# Fitting a helical minibinder to a loop-rich surface

Small side chains and exposed backbone give a binder little to grip, and any polar backbone group it covers must give up contact with water. This is the problem at a site on bacterial dTDP-4-dehydrorhamnose 3,5-epimerase, where alanine, glycine and proline lie among a few larger residues.

Target sequence: MAEETLPATTRLVEGVTVETFAAPGLVAVTPPKHGDARGFLSETYGLERFARLGINTPFVQDNHTFSAAKGTIRGLHFQIPPHAQGKLVRVVRGAILDVVVDIRHGSPTFGMATAVTLSADNWRQFYVPPGFAHGFCTLTDNAEVLYRMTTYYAPEADRGLAFDDPALGIAWPVEPEKAILSDKDRNHPRLGDLPAYFGDEPPR

Starting minibinder, 79 residues: NQLEELFKILAEFSKIKDRLLKKYGYKNYDKAIDAFEKEKEEYAKTLSPEELKIFKKLNPIQKIRLKHDIRRLEEKAEQ

The predicted pose of the binder on its target:
């Protein structure tokens, strides 16, 4: 709650709630659920509709994560050119605080963190263009996150940004020393030590 | 309205940064950094309490941006 970023705009477009943020290219979308006594159907992605919502690069791979413990942090991750990666993130079980940092050096919002709550209950999806470092902290046990990627995993392009860099001002819901992270994710460079992998690239 | 305040403050940071980068270049690194911190402090004195909260959140990033720009300028000059 205090860690969440308020959207810059909120609009209803073709039945989908569309939220924008200060960092150019970030979009959150909440599609409608069409329900009756059996449950619901929701169009959680459609190439042409989502392009009209500002998510206009096709996805080529989906990933699913499971995190058993509340307070698990993954990130902050990105892939460098020529394998730069956009993501569309949603939660099907539990809740996460989803966090992105603009690392496009020509961006007016370089270094600024944006944080949104994604949950099975709120049905929100968060689009993260190439040029952001991305991670999350689980807010519940047994969180399940699905995300679509615009480029395939390329291990030689995989890089990270320190989740606990004080300059980012990220208010994680757990104390950093108590968070559950991989050794790799505890050892990423801080923003001041990160090479300039992304220039002045406007959102696609 | 907070979005307008955010971009007003970001624009002022960029104006100060760009002017000092032009004035000092990469050869006067310490002078550029010291002047930047001083001018940001003077700018902060002109802000309302609400604007100052935004300034304080954004401020730690601004020195990093200037340092990167100085490094890039030096790298281009050495090519």
């Amino acid at each position: 709650m205090a860690e969440e970023t308020l959207p810059a705009t909120t609009r209803l477009v073709e039945g989908v709630t569309v939220e924008t943020f200060a960092a150019p290219g970030l979009v959150a979308v909440t599609p409608p659920k069409h329900g009756d006594a059996r449950g619901f159907l929701s169009e959680t992605y459609g190439l042409e509709r989502f392009a009209r919502l500002g998510i206009n690069t096709p996805f080529v791979q989906d990933n699913h994560t499971f995190s058993a413990a509340k307070g698990t942090i993954r990130g902050l991750h990105f892939q460098i050119p020529p394998h730069a990666q956009g993501k569309l993130v949603r939660v099907v079980r539990g809740a996460i605080l989803d966090v992105v940092v603009d690392i496009r050096h020509g961006s007016p919002t370089f270094g600024m963190a944006t944080a949104v709550t994604l949950s099975a209950d709120n049905w929100r999806q968060f689009y993260v263009p190439p040029g952001f470092a991305h991670g999350f902290c689980t807010l519940t046990d047994n969180a399940e996150v699905l995300y679509r990627m615009t480029t395939y995993y390329a291990p030689e392009a995989d890089r990270g940004l320190a989740f606990d860099d004080p300059a980012l001002g990220i208010a994680w819901p757990v104390e950093p020393e108590k968070a559950i992270l991989s050794d790799k994710d505890r050892n990423h460079p801080r923003l001041g030590d990160l090479p300039a992998y992304f220039g002045d690239e406007p959102p696609r | 309205n907070q979005l307008e305040e955010l971009f007003k403050i970001l624009a002022e940071f960029s104006k100060i940064k760009d002017r000092l980068l032009k004035k000092y270049g990469y050869k006067n690194y310490d002078k550029a950094i010291d002047a930047f911190e001083k001018e940001k402090e003077e700018y902060a004195k002109t802000l309302s309490p609400e604007e100052l909260k935004i300034f304080k959140k954004l401020n730690p990033i601004q020195k990093i941006r200037l340092k990167h720009d100085i490094r890039r300028l030096e790298e281009k000059a050495e090519q």

All structures and outcomes here are computed predictions, plausible but untested by experiment. Each design edits the parent sequence, meaning the best one so far. Edited positions always belong to the binder, which meets the target through helices 1 and 3.

## 1. L3M/D18K/E50A

L3, in helix 1, rests against target A8 and A22, while D18 and E50 make no lasting contact. The calculation is essentially indifferent, so the parent sequence stays. M3 covers the same alanines, suggesting that either nonpolar side chain fits. Binder R65 gains a hydrogen bond to the backbone of target H105, without evident benefit.

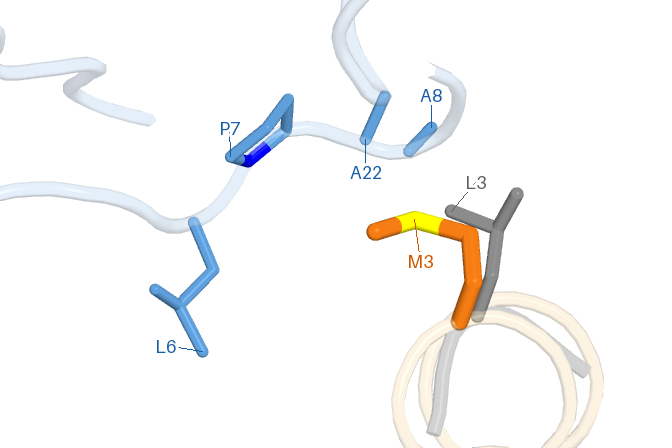
L3M beside target L6, P7, A8 and A22, with the old side chain gray, the new one orange and target residues blue. The close-ups each come from a single predicted structure, whose polar contacts are dashed; the text follows the consensus of the predictions, so the two can differ.

## 2. L6K/F7Y/L58V/I61L

L6 and L58 both touch target M112. F7 meets target A22, P108 and T109, and I61 meets F110, G111 and A167. The design is strongly disfavored by the calculation and has no reliable placement. A charge beside nonpolar M112 may be costly, though any of the edits could contribute.

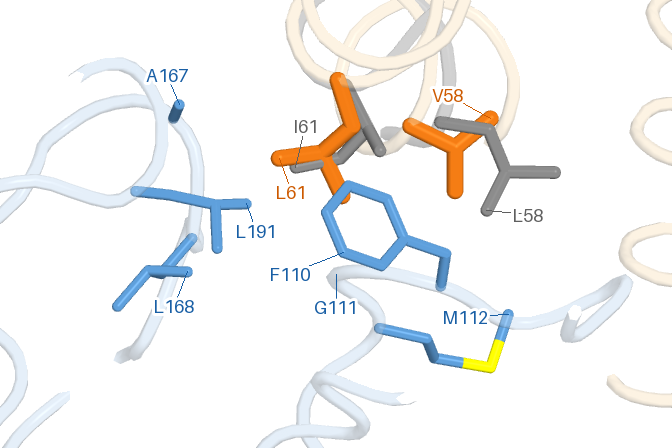
I61L and L58V near target F110, G111, M112 and A167.

## 3. L3I/L10E/R65Y

L3 touches target A8 and A22, and L10 grazes P108 and T109. R65, in helix 3, lies against target F110 and hydrogen-bonds to the S107 backbone. The calculation heavily disfavors this combination, leaving its binding geometry uncertain. Tyrosine probably cannot reproduce arginine's flexible reach to the backbone, and glutamate brings charge to the interface edge.

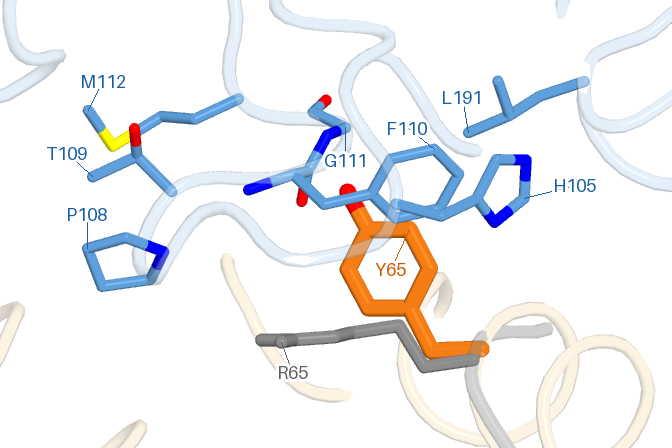
R65Y, overlaid on the earlier design's pose, near target H105, P108, T109 and F110.

## 4. L3M/E4A/S14A/Y29K

Of the original residues, only L3 holds contact with the target, at A8 and A22. This design is favored by the calculation and becomes the parent sequence. M3 keeps those contacts, and binder R65 adds a hydrogen bond to the backbone of target H105. Both features appeared in design 1 without a gain, so the contacts do not explain this result.

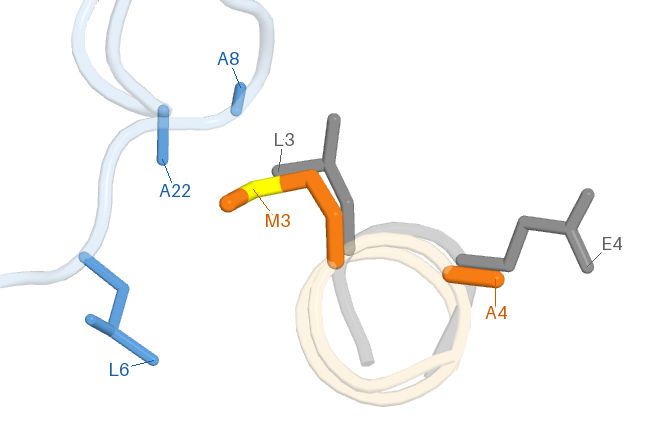
L3M and E4A near target L6, A8 and A22.

## 5. L6V/L58V/P60M/R65V

The leucines share target M112, P60 touches target A167, and R65 engages target F110 and the H105 and S107 backbone. The result is sharply disfavored, with no dependable arrangement of the complex. Valine shortens the nonpolar reach, suits helices less well and has no side-chain hydrogen-bond donor, all of which may matter.

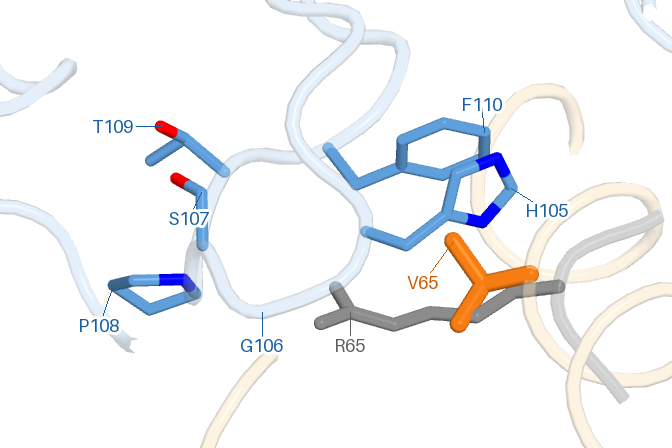
R65V, overlaid on the earlier design's pose, near target H105, S107 and F110.

## 6. L6A/F7W/P60Y

In the parent sequence, L6 meets target M112, F7 meets A22 and T109, and P60 meets A167. These edits are strongly disfavored by the calculation, which cannot place the binder with confidence. Shrinking one contact residue while enlarging others plausibly spoils the match between the surfaces.

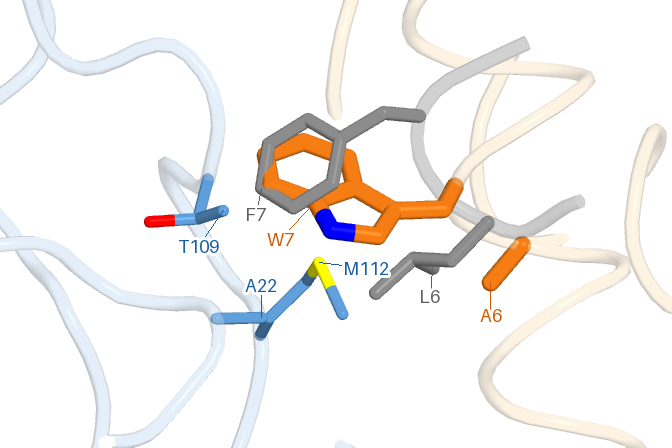
F7W and L6A with target A22, T109 and M112.

## 7. F7L/K57L/P60L

F7 sits against target A22 and T109. In helix 3, K57 brushes target A167 and G169, and P60 rests on A167. The calculation disfavors the design by a wide margin and offers no trustworthy pose. Leucine is nonpolar, but may be a poor substitute for a flat aromatic ring or a compact, rigid proline.

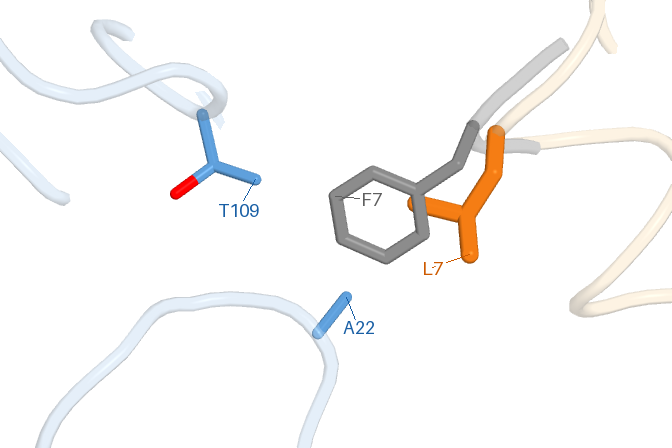
F7L beside target A22 and T109.

## 8. K17R/K40S/D69E

These positions lie in helices 1, 2 and 3 respectively, and none has a persistent target partner. The calculation favors the edits, and all are carried into the parent sequence.

Binder H68, already touching target H105, now also meets F110 and hydrogen-bonds to the L191 backbone, while binder I64 loses target G192. Glutamate suits helices better than aspartate, so E69 might steady neighboring H68, but its effect is not isolated.

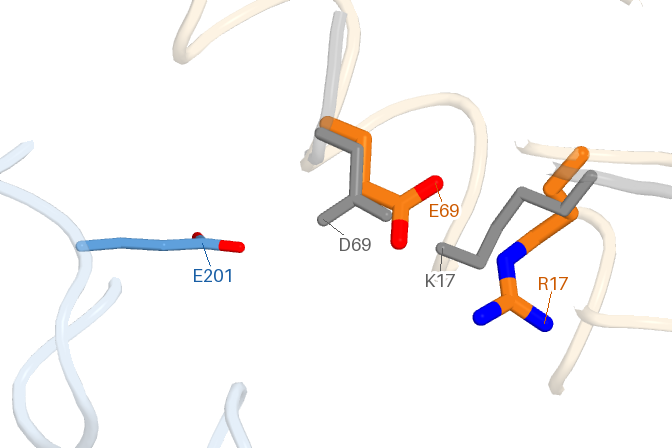
D69E and K17R with target E201.

## 9. Q2L/R65K/K67G

R65 engages target F110 and the H105 and S107 backbone, whereas Q2 and K67 lack regular partners. This set is heavily disfavored. Yet K65 keeps arginine's contacts and binder I64 regains target G192, so lost contacts are no explanation. Glycine may destabilize helix 3, or lysine may hold the loop less well.

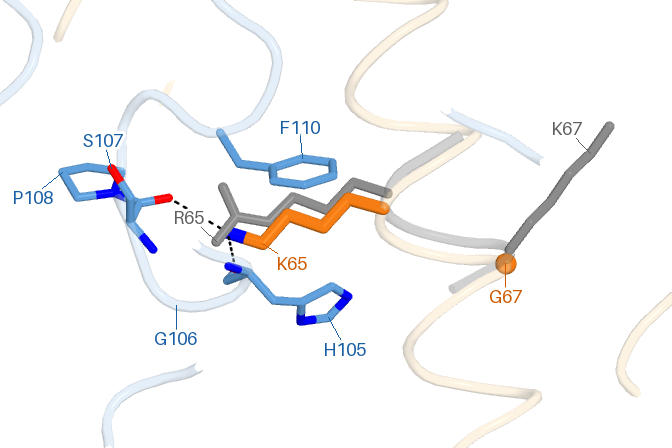
R65K and K67G near target H105, S107 and F110.

## 10. L6S/H68F/R72Q

L6 touches target M112, and H68 meets target H105 and F110 while bonding to the L191 backbone. R72 has no settled contact. The design is strongly disfavored by the calculation. S6 lets go of M112, and F68 retains only H105. Serine is probably too small and polar for its site, and phenylalanine lacks histidine's hydrogen-bonding ring nitrogens.

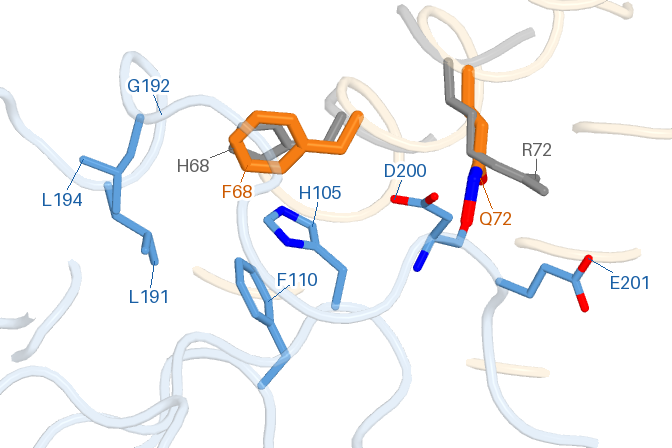
H68F and R72Q near target H105, F110, L191 and D200.

## 11. I64L/R71T/E75D/K76G

I64 leans on target L191 and R71 skims G192, while E75 and K76 have no consistent partners. The calculation sharply disfavors this version, and its pose is unresolved. Threonine, aspartate and glycine all lower helix propensity here, so the end of helix 3 may fray. The altered branching at position 64 could also contribute.

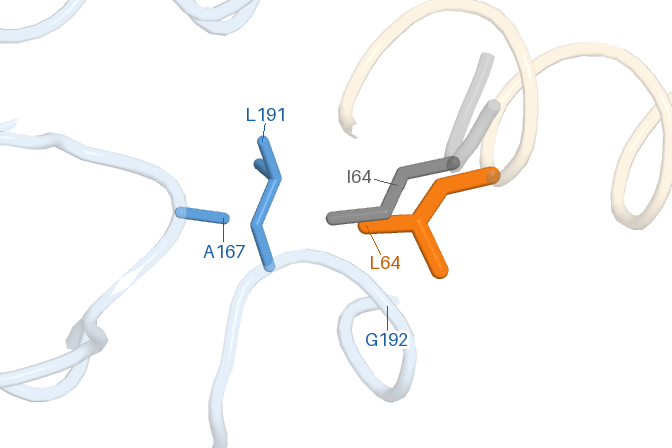
I64L beside target A167, L191 and G192.

## 12. I61S/R65S/R72K

I61 covers target F110 and G111, R65 holds F110 and the H105 and S107 backbone, and R72 is unengaged. The outcome is strongly disfavored.

S61 keeps only G111, S65 keeps only F110, and binder F7 slips off target P108 and T109. K72 forms a salt bridge with target D200 and binder I64 regains G192, but these apparently cannot repay the lost packing and backbone hydrogen bonds.

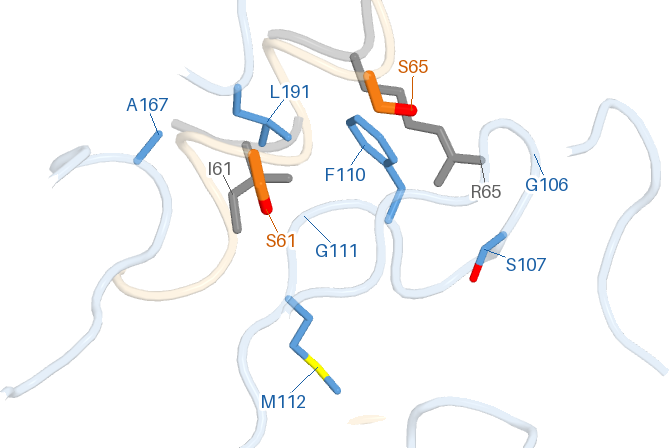
I61S and R65S near target S107, F110 and G111.

## 13. L58E/I61Y/E75R

L58 contacts target M112 and I61 contacts F110 and G111, while E75 has no lasting partner. Heavily disfavored by the calculation, the design finds no convincing placement. Burying glutamate beside methionine is likely costly, and tyrosine may be too bulky for the close approach to G111.

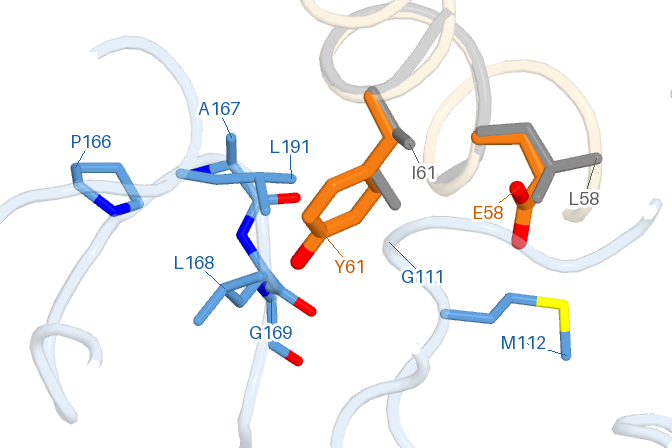
I61Y and L58E, overlaid on the earlier design's pose, near target G111, M112 and A167.

## 14. L6F/F7Y/E75D

L6 meets target M112, F7 spans target A22, P108 and T109, and E75 makes no regular contact. The calculation disfavors these edits by a large margin. F6 still reaches M112, but Y7 trades the ring's packing for a hydrogen bond to the A22 backbone. The hydroxyl may draw the ring away from the loop, although the other edits could share the blame.

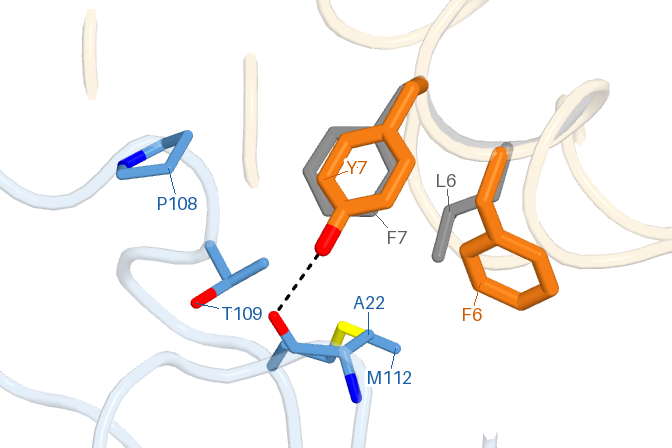
F7Y and L6F with target A22, P108, T109 and M112.

## 15. I61L/R65T/R72F

I61 lies over target F110 and G111, R65 engages H105, S107 and F110, and R72 lacks a stable partner. This combination is strongly disfavored.

L61 keeps G111 but exchanges F110 for target M112 and A167. T65 loses the backbone bonds and only grazes F110, while F72 brushes target D200. Binder F7 loses P108 and T109, and binder P60 loses A167. As in design 12, editing positions 61 and 65 seems to disturb helix 1 as well.

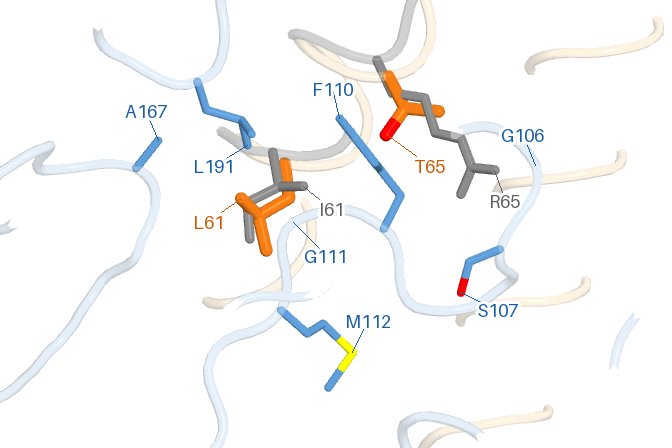
I61L and R65T near target S107, F110, G111, M112 and A167.

## What this target wants

Design 8 is the best overall, and is strongly favored by the calculation over the start. It carries L3M/E4A/S14A/K17R/Y29K/K40S/D69E.

Final sequence: NQMAELFKILAEFAKIRDRLLKKYGYKNKDKAIDAFEKESEEYAKTLSPEELKIFKKLNPIQKIRLKHEIRRLEEKAEQ

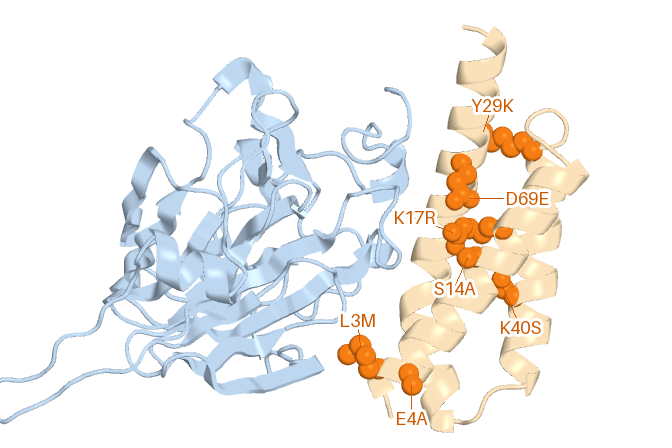
The final complex, with the target pale blue, the binder pale orange and side chains that differ from the start as orange spheres.

The predictions favor closely fitted nonpolar side chains. On helix 1, that means methionine or leucine at position 3 against target A8 and A22, leucine at 6 against M112, and phenylalanine at 7 across A22, P108 and T109. On helix 3, binder L58 meets target M112, P60 meets A167, I61 covers F110 and G111, and I64 meets L191.

They also favor side chains that both pack and hydrogen-bond to backbone. Binder R65 reaches target H105 and S107, binder H68 reaches target L191, and both lie against F110.

The predicted gains come from designs that mostly edit outside this contact face. Because edits come in groups, individual warnings are tentative, but the predictions favor avoiding charge beside target M112, a reshaped side chain at binder position 7 or 61, the loss of hydrogen bonding at 65 or 68, and glycine within helix 3.